The starting design was a small helical binder set against a DUF1801 domain-containing protein from Bacteroidota.

Target: MATSKFKTVAEYFAKQPEDTQKTLLALKKIILKTAPNAEELINYDIPAYALVKGGKRDKQIMIAGYKKFAGFYVGTGILQNFAKELSEYVVGKASVQFPNNQPLPEKLIIEIIQFKKKQIS

Starting design: QSEKEQLKQILESPDAKSMFAIFYALDMAPDEGDDEGVDKRYEKAKEAVKDMSESEFEEYVEELLNQ

In silico complex, binder last:
Amino acid sequence: MATSKFKTVAEYFAKQPEDTQKTLLALKKIILKTAPNAEELINYDIPAYALVKGGKRDKQIMIAGYKKFAGFYVGTGILQNFAKELSEYVVGKASVQFPNNQPLPEKLIIEIIQFKKKQIS
Amino acid sequence: QSEKEQLKQILESPDAKSMFAIFYALDMAPDEGDDEGVDKRYEKAKEAVKDMSESEFEEYVEELLNQ
Repeated sequence: MATSKFKTVAEYFAKQPEDTQKTLLALKKIILKTAPNAEELINYDIPAYALVKGGKRDKQIMIAGYKKFAGFYVGTGILQNFAKELSEYVVGKASVQFPNNQPLPEKLIIEIIQFKKKQIS
Repeated sequence: QSEKEQLKQILESPDAKSMFAIFYALDMAPDEGDDEGVDKRYEKAKEAVKDMSESEFEEYVEELLNQ
């Protein structure tokens, strides 16, 4: 059964390691700055931001907490367009990980979100 | 490659099994030739690892990396 472990993003954040909470909050701020109408929810037991009303997984950005990093999930087909800019980070097909206690690359994150928003339109 | 690096960080996570299921569903699945939806992969991964011991889980992940 797909009952979520957390009811809210705030509840999720509160359970994460303290340094990771800071990284997740910084990511959330950038996401909502770039997509101010995004719907905040829990999906796959992690915070998600639906870029269009009622958007499912493929129209969402998700973030996840690790011990030393936050994961930033944008889906496949996005991050490859930013390979040079992301060369310093741990990158998968659908996600990039941002270390705790370091400045986030805010401009790059905004560009990635804007690219995803255009893909959805 | 970066999948190996991501899996190493997942293994260090306090909620490693849950994070593995997310990574498996969202990052490891190829776009072509995969008949299972993301939702089904996520639930299958969660079920597969839920009862593994820590050492069984680490061995399982290492086997995936070496395929």

Its first helix lay along target V90, F69 and Y66. The second rested on target I46 and Y73, with binder D27 hydrogen-bonding to the target backbone from K93 to S95, and the third met target Y44, D45 and R57. All structures and outcomes here were computed, and none was tested by experiment.

## Variant 1: positions 6 and 10

Changing Q to D at position 6 and I to L at position 10 lowered predicted affinity. Q6 had hydrogen-bonded to target G92 and S95, and I10 had leaned on target Y66. The variant could not be placed reliably, so its contacts are unknown.

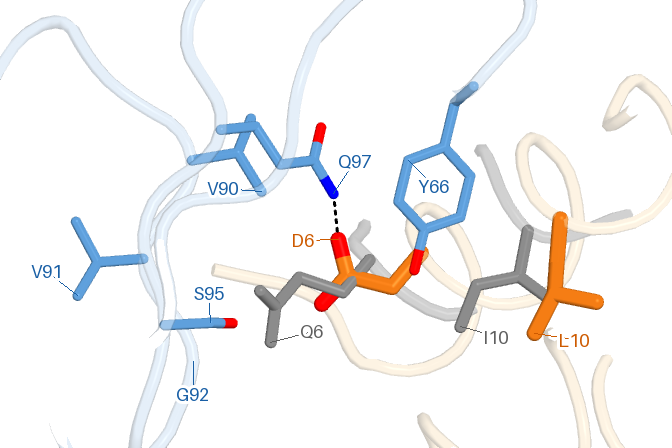
Q to D at 6 and I to L at 10 near target Y66, V90 and S95, with old side chains gray, new ones orange and target residues blue. Each close-up shows one of several predicted models, with close polar atoms joined by dashes; the text goes by what most predictions agree on, which may be fewer bonds.

## Variant 2: positions 13 and 27

With S to W at position 13 and D to S at position 27, the design ranked worse. No dependable binding mode emerged. Serine may be too short to replace D27's bonds to the target backbone, or tryptophan too bulky where S13 had grazed target Y66.

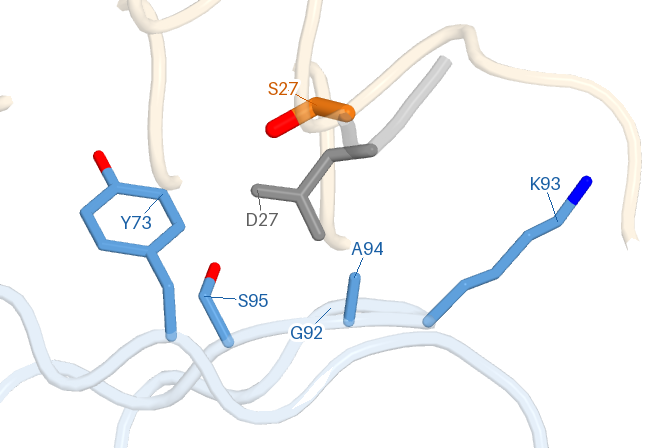
D to S at 27, near target K93, A94 and S95.

## Variant 3: positions 2 and 22

S to K at position 2 and I to F at position 22 left predicted affinity about level. K2 traded a hydrogen bond to target V91 for contact with V90. F22 kept target I46 and Y73 and added Y44 and M62, suggesting room for a larger nonpolar group.

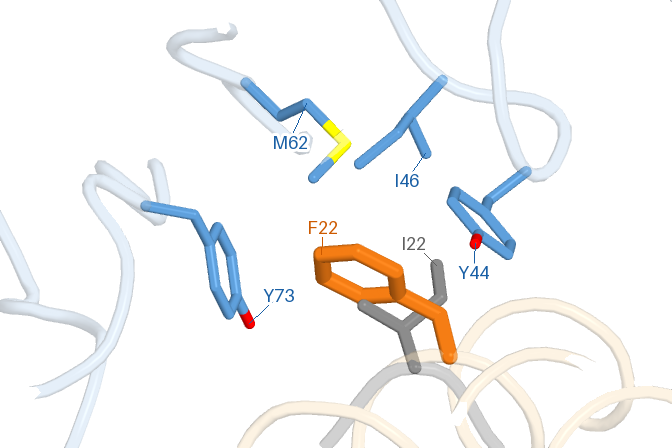
I to F at 22, with target Y44, I46, M62 and Y73.

## Variant 4: positions 28 and 39

The design ranked much the same after M to L at position 28 and D to S at position 39. Position 28 lost its backbone bond to target K93. S39 still hydrogen-bonded to target Y44, a job that needs no charge.

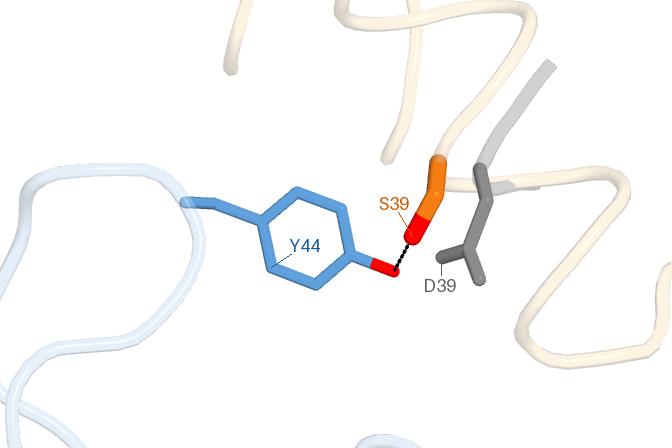
D to S at 39, beside target Y44.

## Variant 5: positions 3 and 29

E to Q at position 3 and A to F at position 29 gave a comparable predicted binder. Neutralizing E3 removed its salt bridge with target K93, and F29 found no lasting partner. That bridge appeared dispensable, though new contacts from binder D27 and P30 may have compensated.

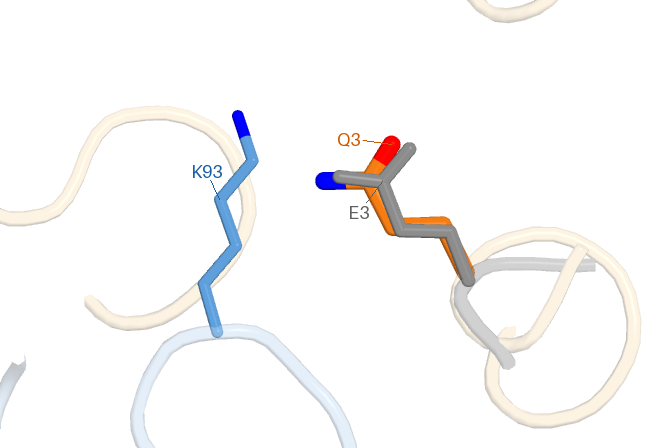
E to Q at 3, near target K93.

## Variant 6: positions 5 and 26

Changing E to D at position 5 and L to H at position 26 was expected to reduce affinity. E5 had rested on target V90, and L26 on target R57 and Y73. The variant's placement was uncertain, but both replacements offer poorer nonpolar packing, a possible cause.

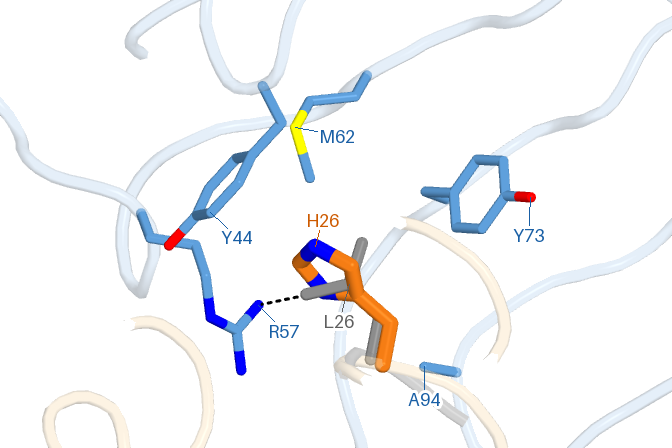
L to H at 26, with target R57, M62 and Y73.

## Variant 7: positions 13 and 26

S to V at position 13 and L to Y at position 26 made little difference to the ranking. V13 settled against target Y66, while Y26 exchanged target R57 and Y73 for Y44, M62 and A94. A ring could therefore fit at 26.

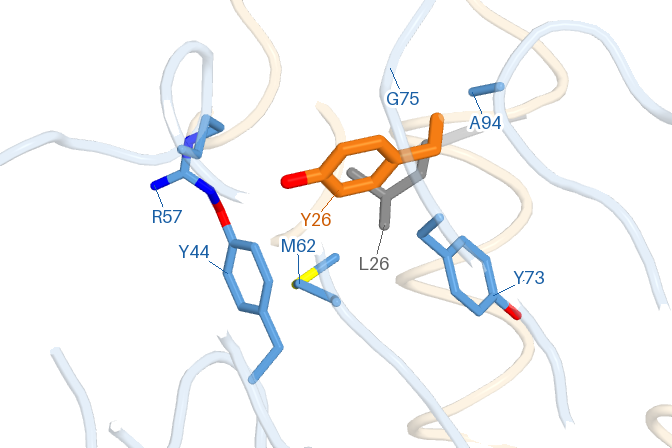
L to Y at 26, with target Y44, M62 and A94.

## Variant 8: positions 6 and 19

Q to M at position 6 and M to L at position 19 raised predicted affinity. M6 gave up glutamine's hydrogen bonds and lay against target V90 and Q97, while L19 kept the contact with target Y66. A flexible nonpolar chain may suit the surface by V90, although either change could be responsible. Both were carried forward.

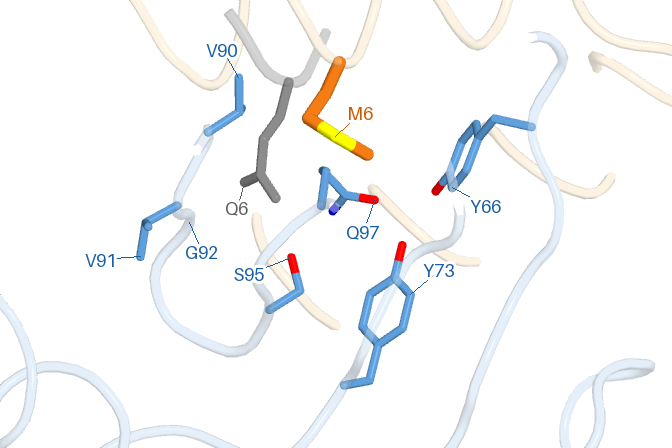
Q to M at 6, with target V90, S95 and Q97.

## Variant 9: positions 5 and 9

E to L at position 5 and Q to N at position 9 produced a better predicted binder than the best design so far. L5 offered target V90 a hydrocarbon partner in place of an acid. N9 stayed on target F69 and added a hydrogen bond to Q97, while binder M6 spread onto target V91, G92 and S95. The edge of the interface seemed to fit more closely, and both changes were kept.

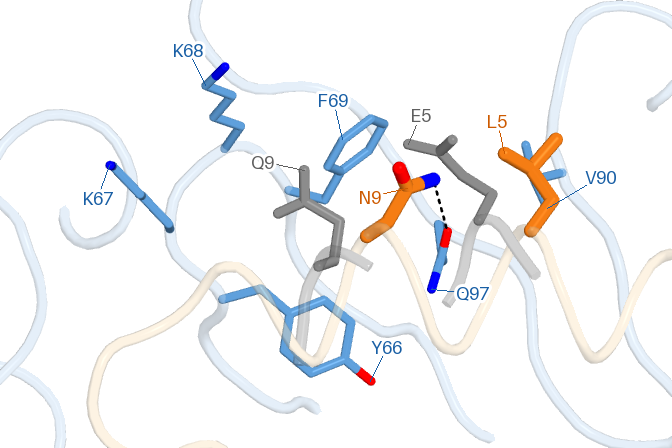
E to L at 5 and Q to N at 9, with target F69, V90 and Q97.

## Variant 10: positions 30 and 39

Predicted affinity held roughly steady with P to L at position 30 and D to L at position 39. L30 lost proline's contact with target T76. L39 still lay against target Y44 and bonded to it through the binder backbone, so a polar side chain seemed optional.

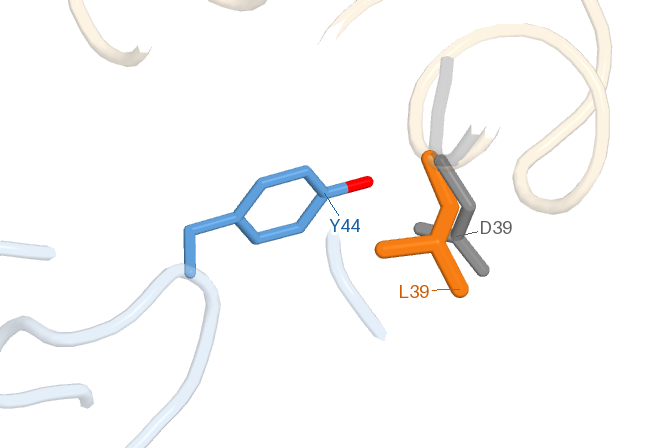
D to L at 39, beside target Y44.

## Variant 11: positions 2 and 35

S to N at position 2 and D to N at position 35 were together expected to enhance affinity. N2 preserved the bond to the target V91 backbone. D35 had formed a salt bridge with target R57 but sat near the negative D58, whereas neutral N35 hydrogen-bonded to both. Relief of that repulsion is a plausible explanation, and both changes were carried forward.

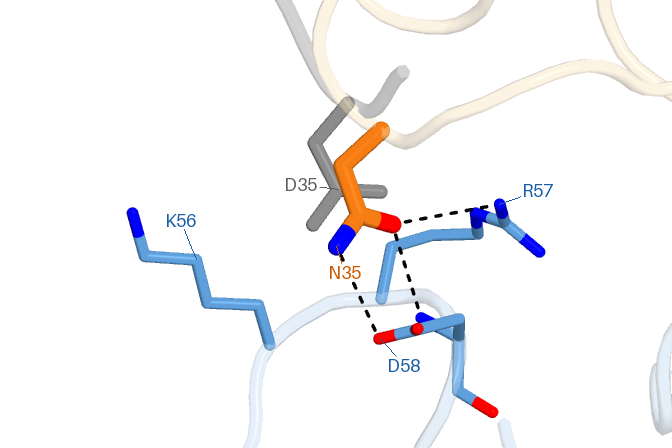
D to N at 35, with target K56, R57 and D58.

## Variant 12: positions 26 and 27

L to M at position 26 and D to E at position 27 ranked about level with the best design so far. M26 added target M62 and A94, and E27 retained the bonds to target K93, A94 and S95. Binder E32 lost its salt bridge with target R57, perhaps offsetting any gain.

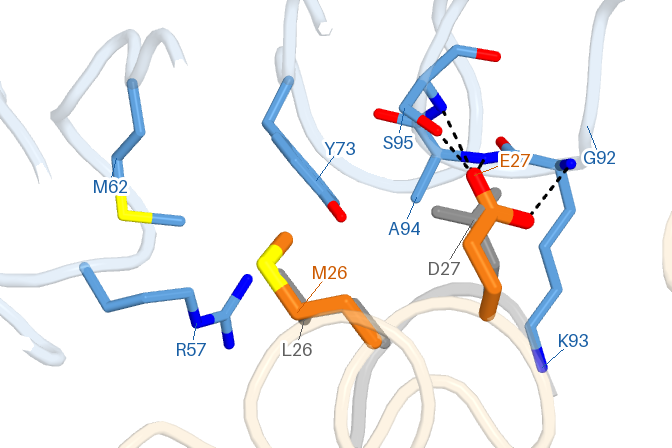
L to M at 26 and D to E at 27, with target M62, Y73, K93 and S95.

## Variant 13: positions 32 and 34

After E to W at position 32 and D to I at position 34, predicted affinity was far lower. E32 had paired with target R57 and hydrogen-bonded to T76, while D34 had only brushed R57. Neither replacement held onto the target. Losing E32's polar bonds was the likelier cause.

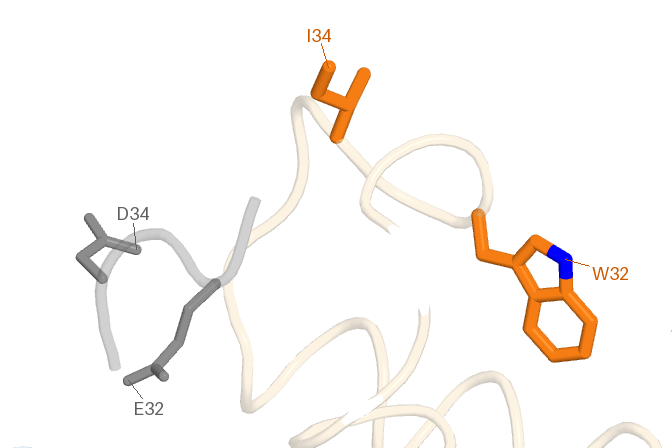
E to W at 32 and D to I at 34, with the old binder overlaid on the new pose and no target residue near enough to draw.

## Variant 14: positions 6 and 30

M to R at position 6 and P to E at position 30 made a much poorer predicted binder. R6 touched target V90 and bonded to S95, but lost methionine's packing on V91, G92 and Q97. Position 30 had little contact to lose, so a charge in M6's snug site was the more probable problem.

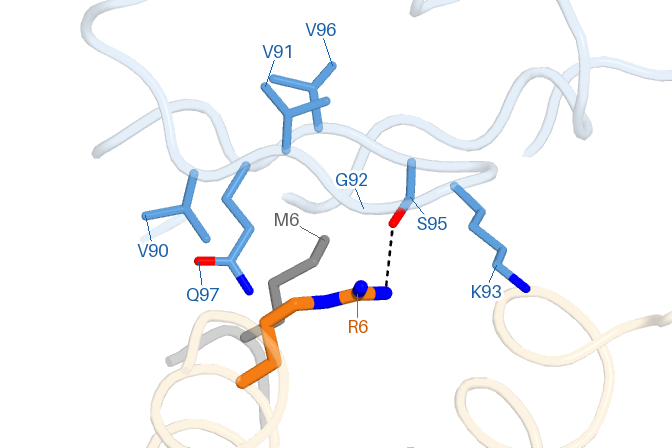
M to R at 6, with target V90, G92, S95 and Q97.

## Variant 15: positions 5 and 10

The design ranked far worse with L to F at position 5 and I to Q at position 10. F5 still met target V90, and Q10 even added a hydrogen bond to target Y66. Binder M6 lost some contacts, but these shifts do not clearly explain so large a drop.

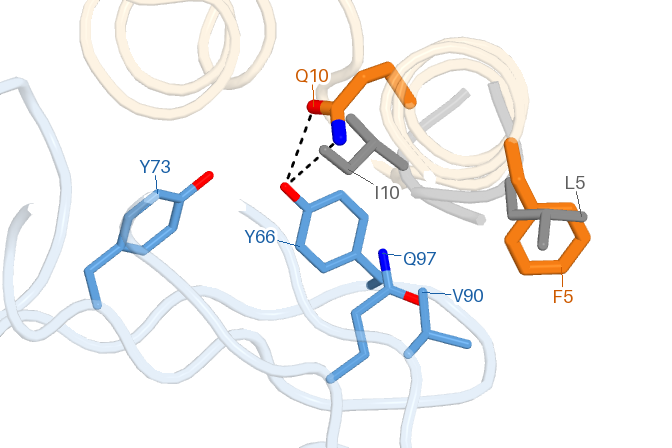
L to F at 5 and I to Q at 10, with target Y66 and V90.

## Variant 16: positions 13 and 42

S to L at position 13 and Y to L at position 42 were expected to reduce affinity sharply. L13 stayed on target Y66. L42 still touched target Y44 but, lacking tyrosine's hydroxyl, lost the bonds to the Y44 backbone and D45. That loss may have mattered, as may the extra bulk at 13.

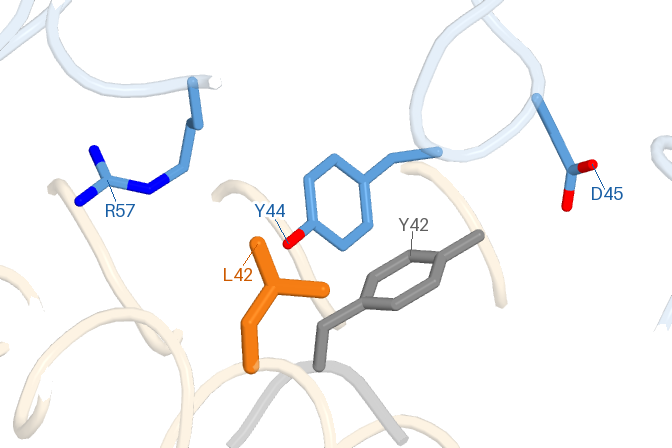
Y to L at 42, with target Y44, D45 and R57.

## Variant 17: positions 15 and 35

D to S at position 15 and N to F at position 35 gave much lower predicted affinity. Position 15 only skimmed target K5 either way. F35 lost asparagine's bonds to target R57 and D58 and found no replacement, suggesting that this charged loop needs a polar partner.

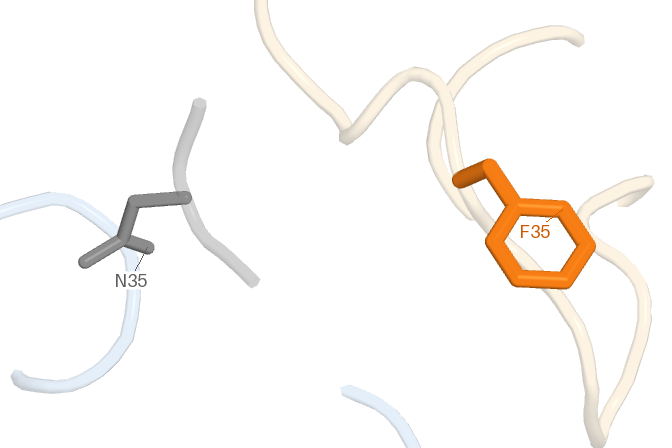
N to F at 35, with the old binder overlaid on the new pose and no target residue near enough to draw.

## What the predictions favor

The best design overall was variant 11, which ranked far better than the start and had a confidently predicted interface. It carried N2, L5, M6, N9, L19 and N35.

Final design: QNEKLMLKNILESPDAKSLFAIFYALDMAPDEGDNEGVDKRYEKAKEAVKDMSESEFEEYVEELLNQ

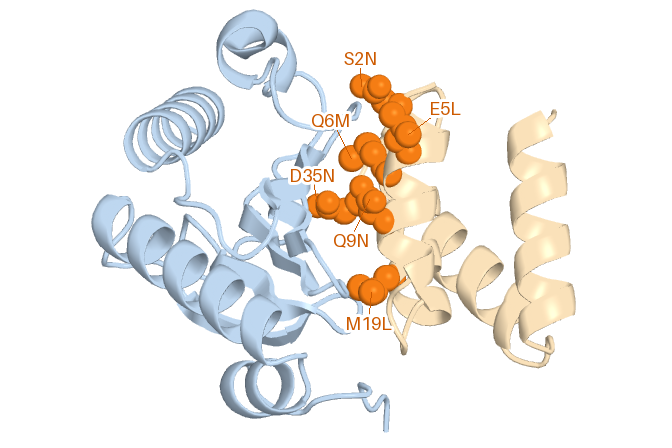
The final complex, with the target pale blue, the binder pale orange and side chains that differ from the start as orange spheres.

Because changes came in pairs, each positional preference is an inference. Along the target strand and loop from V90 to Q97, the predictions favor leucine at binder position 5, methionine at 6 and asparagine at 9. Target Y66 was covered by binder I10 and L19, while binder positions 22 and 26 accepted a range of aliphatic and aromatic groups near target M62 and Y73.

Elsewhere they favor precise polar partners: an acid at binder position 27 for the target backbone from K93 to S95, glutamate at 32 for target R57 and T76, a neutral amide at 35 for target R57 and D58, and tyrosine at 42 for target Y44 and D45. Binder positions 3, 28, 29 and 39 appeared tolerant.

The predictions argue against a charge at binder position 6, replacing I10, large residues at 13, aspartate or phenylalanine at 5, histidine at 26, serine at 27, and hydrophobic replacements that remove the hydrogen bonds at 32, 35 or 42.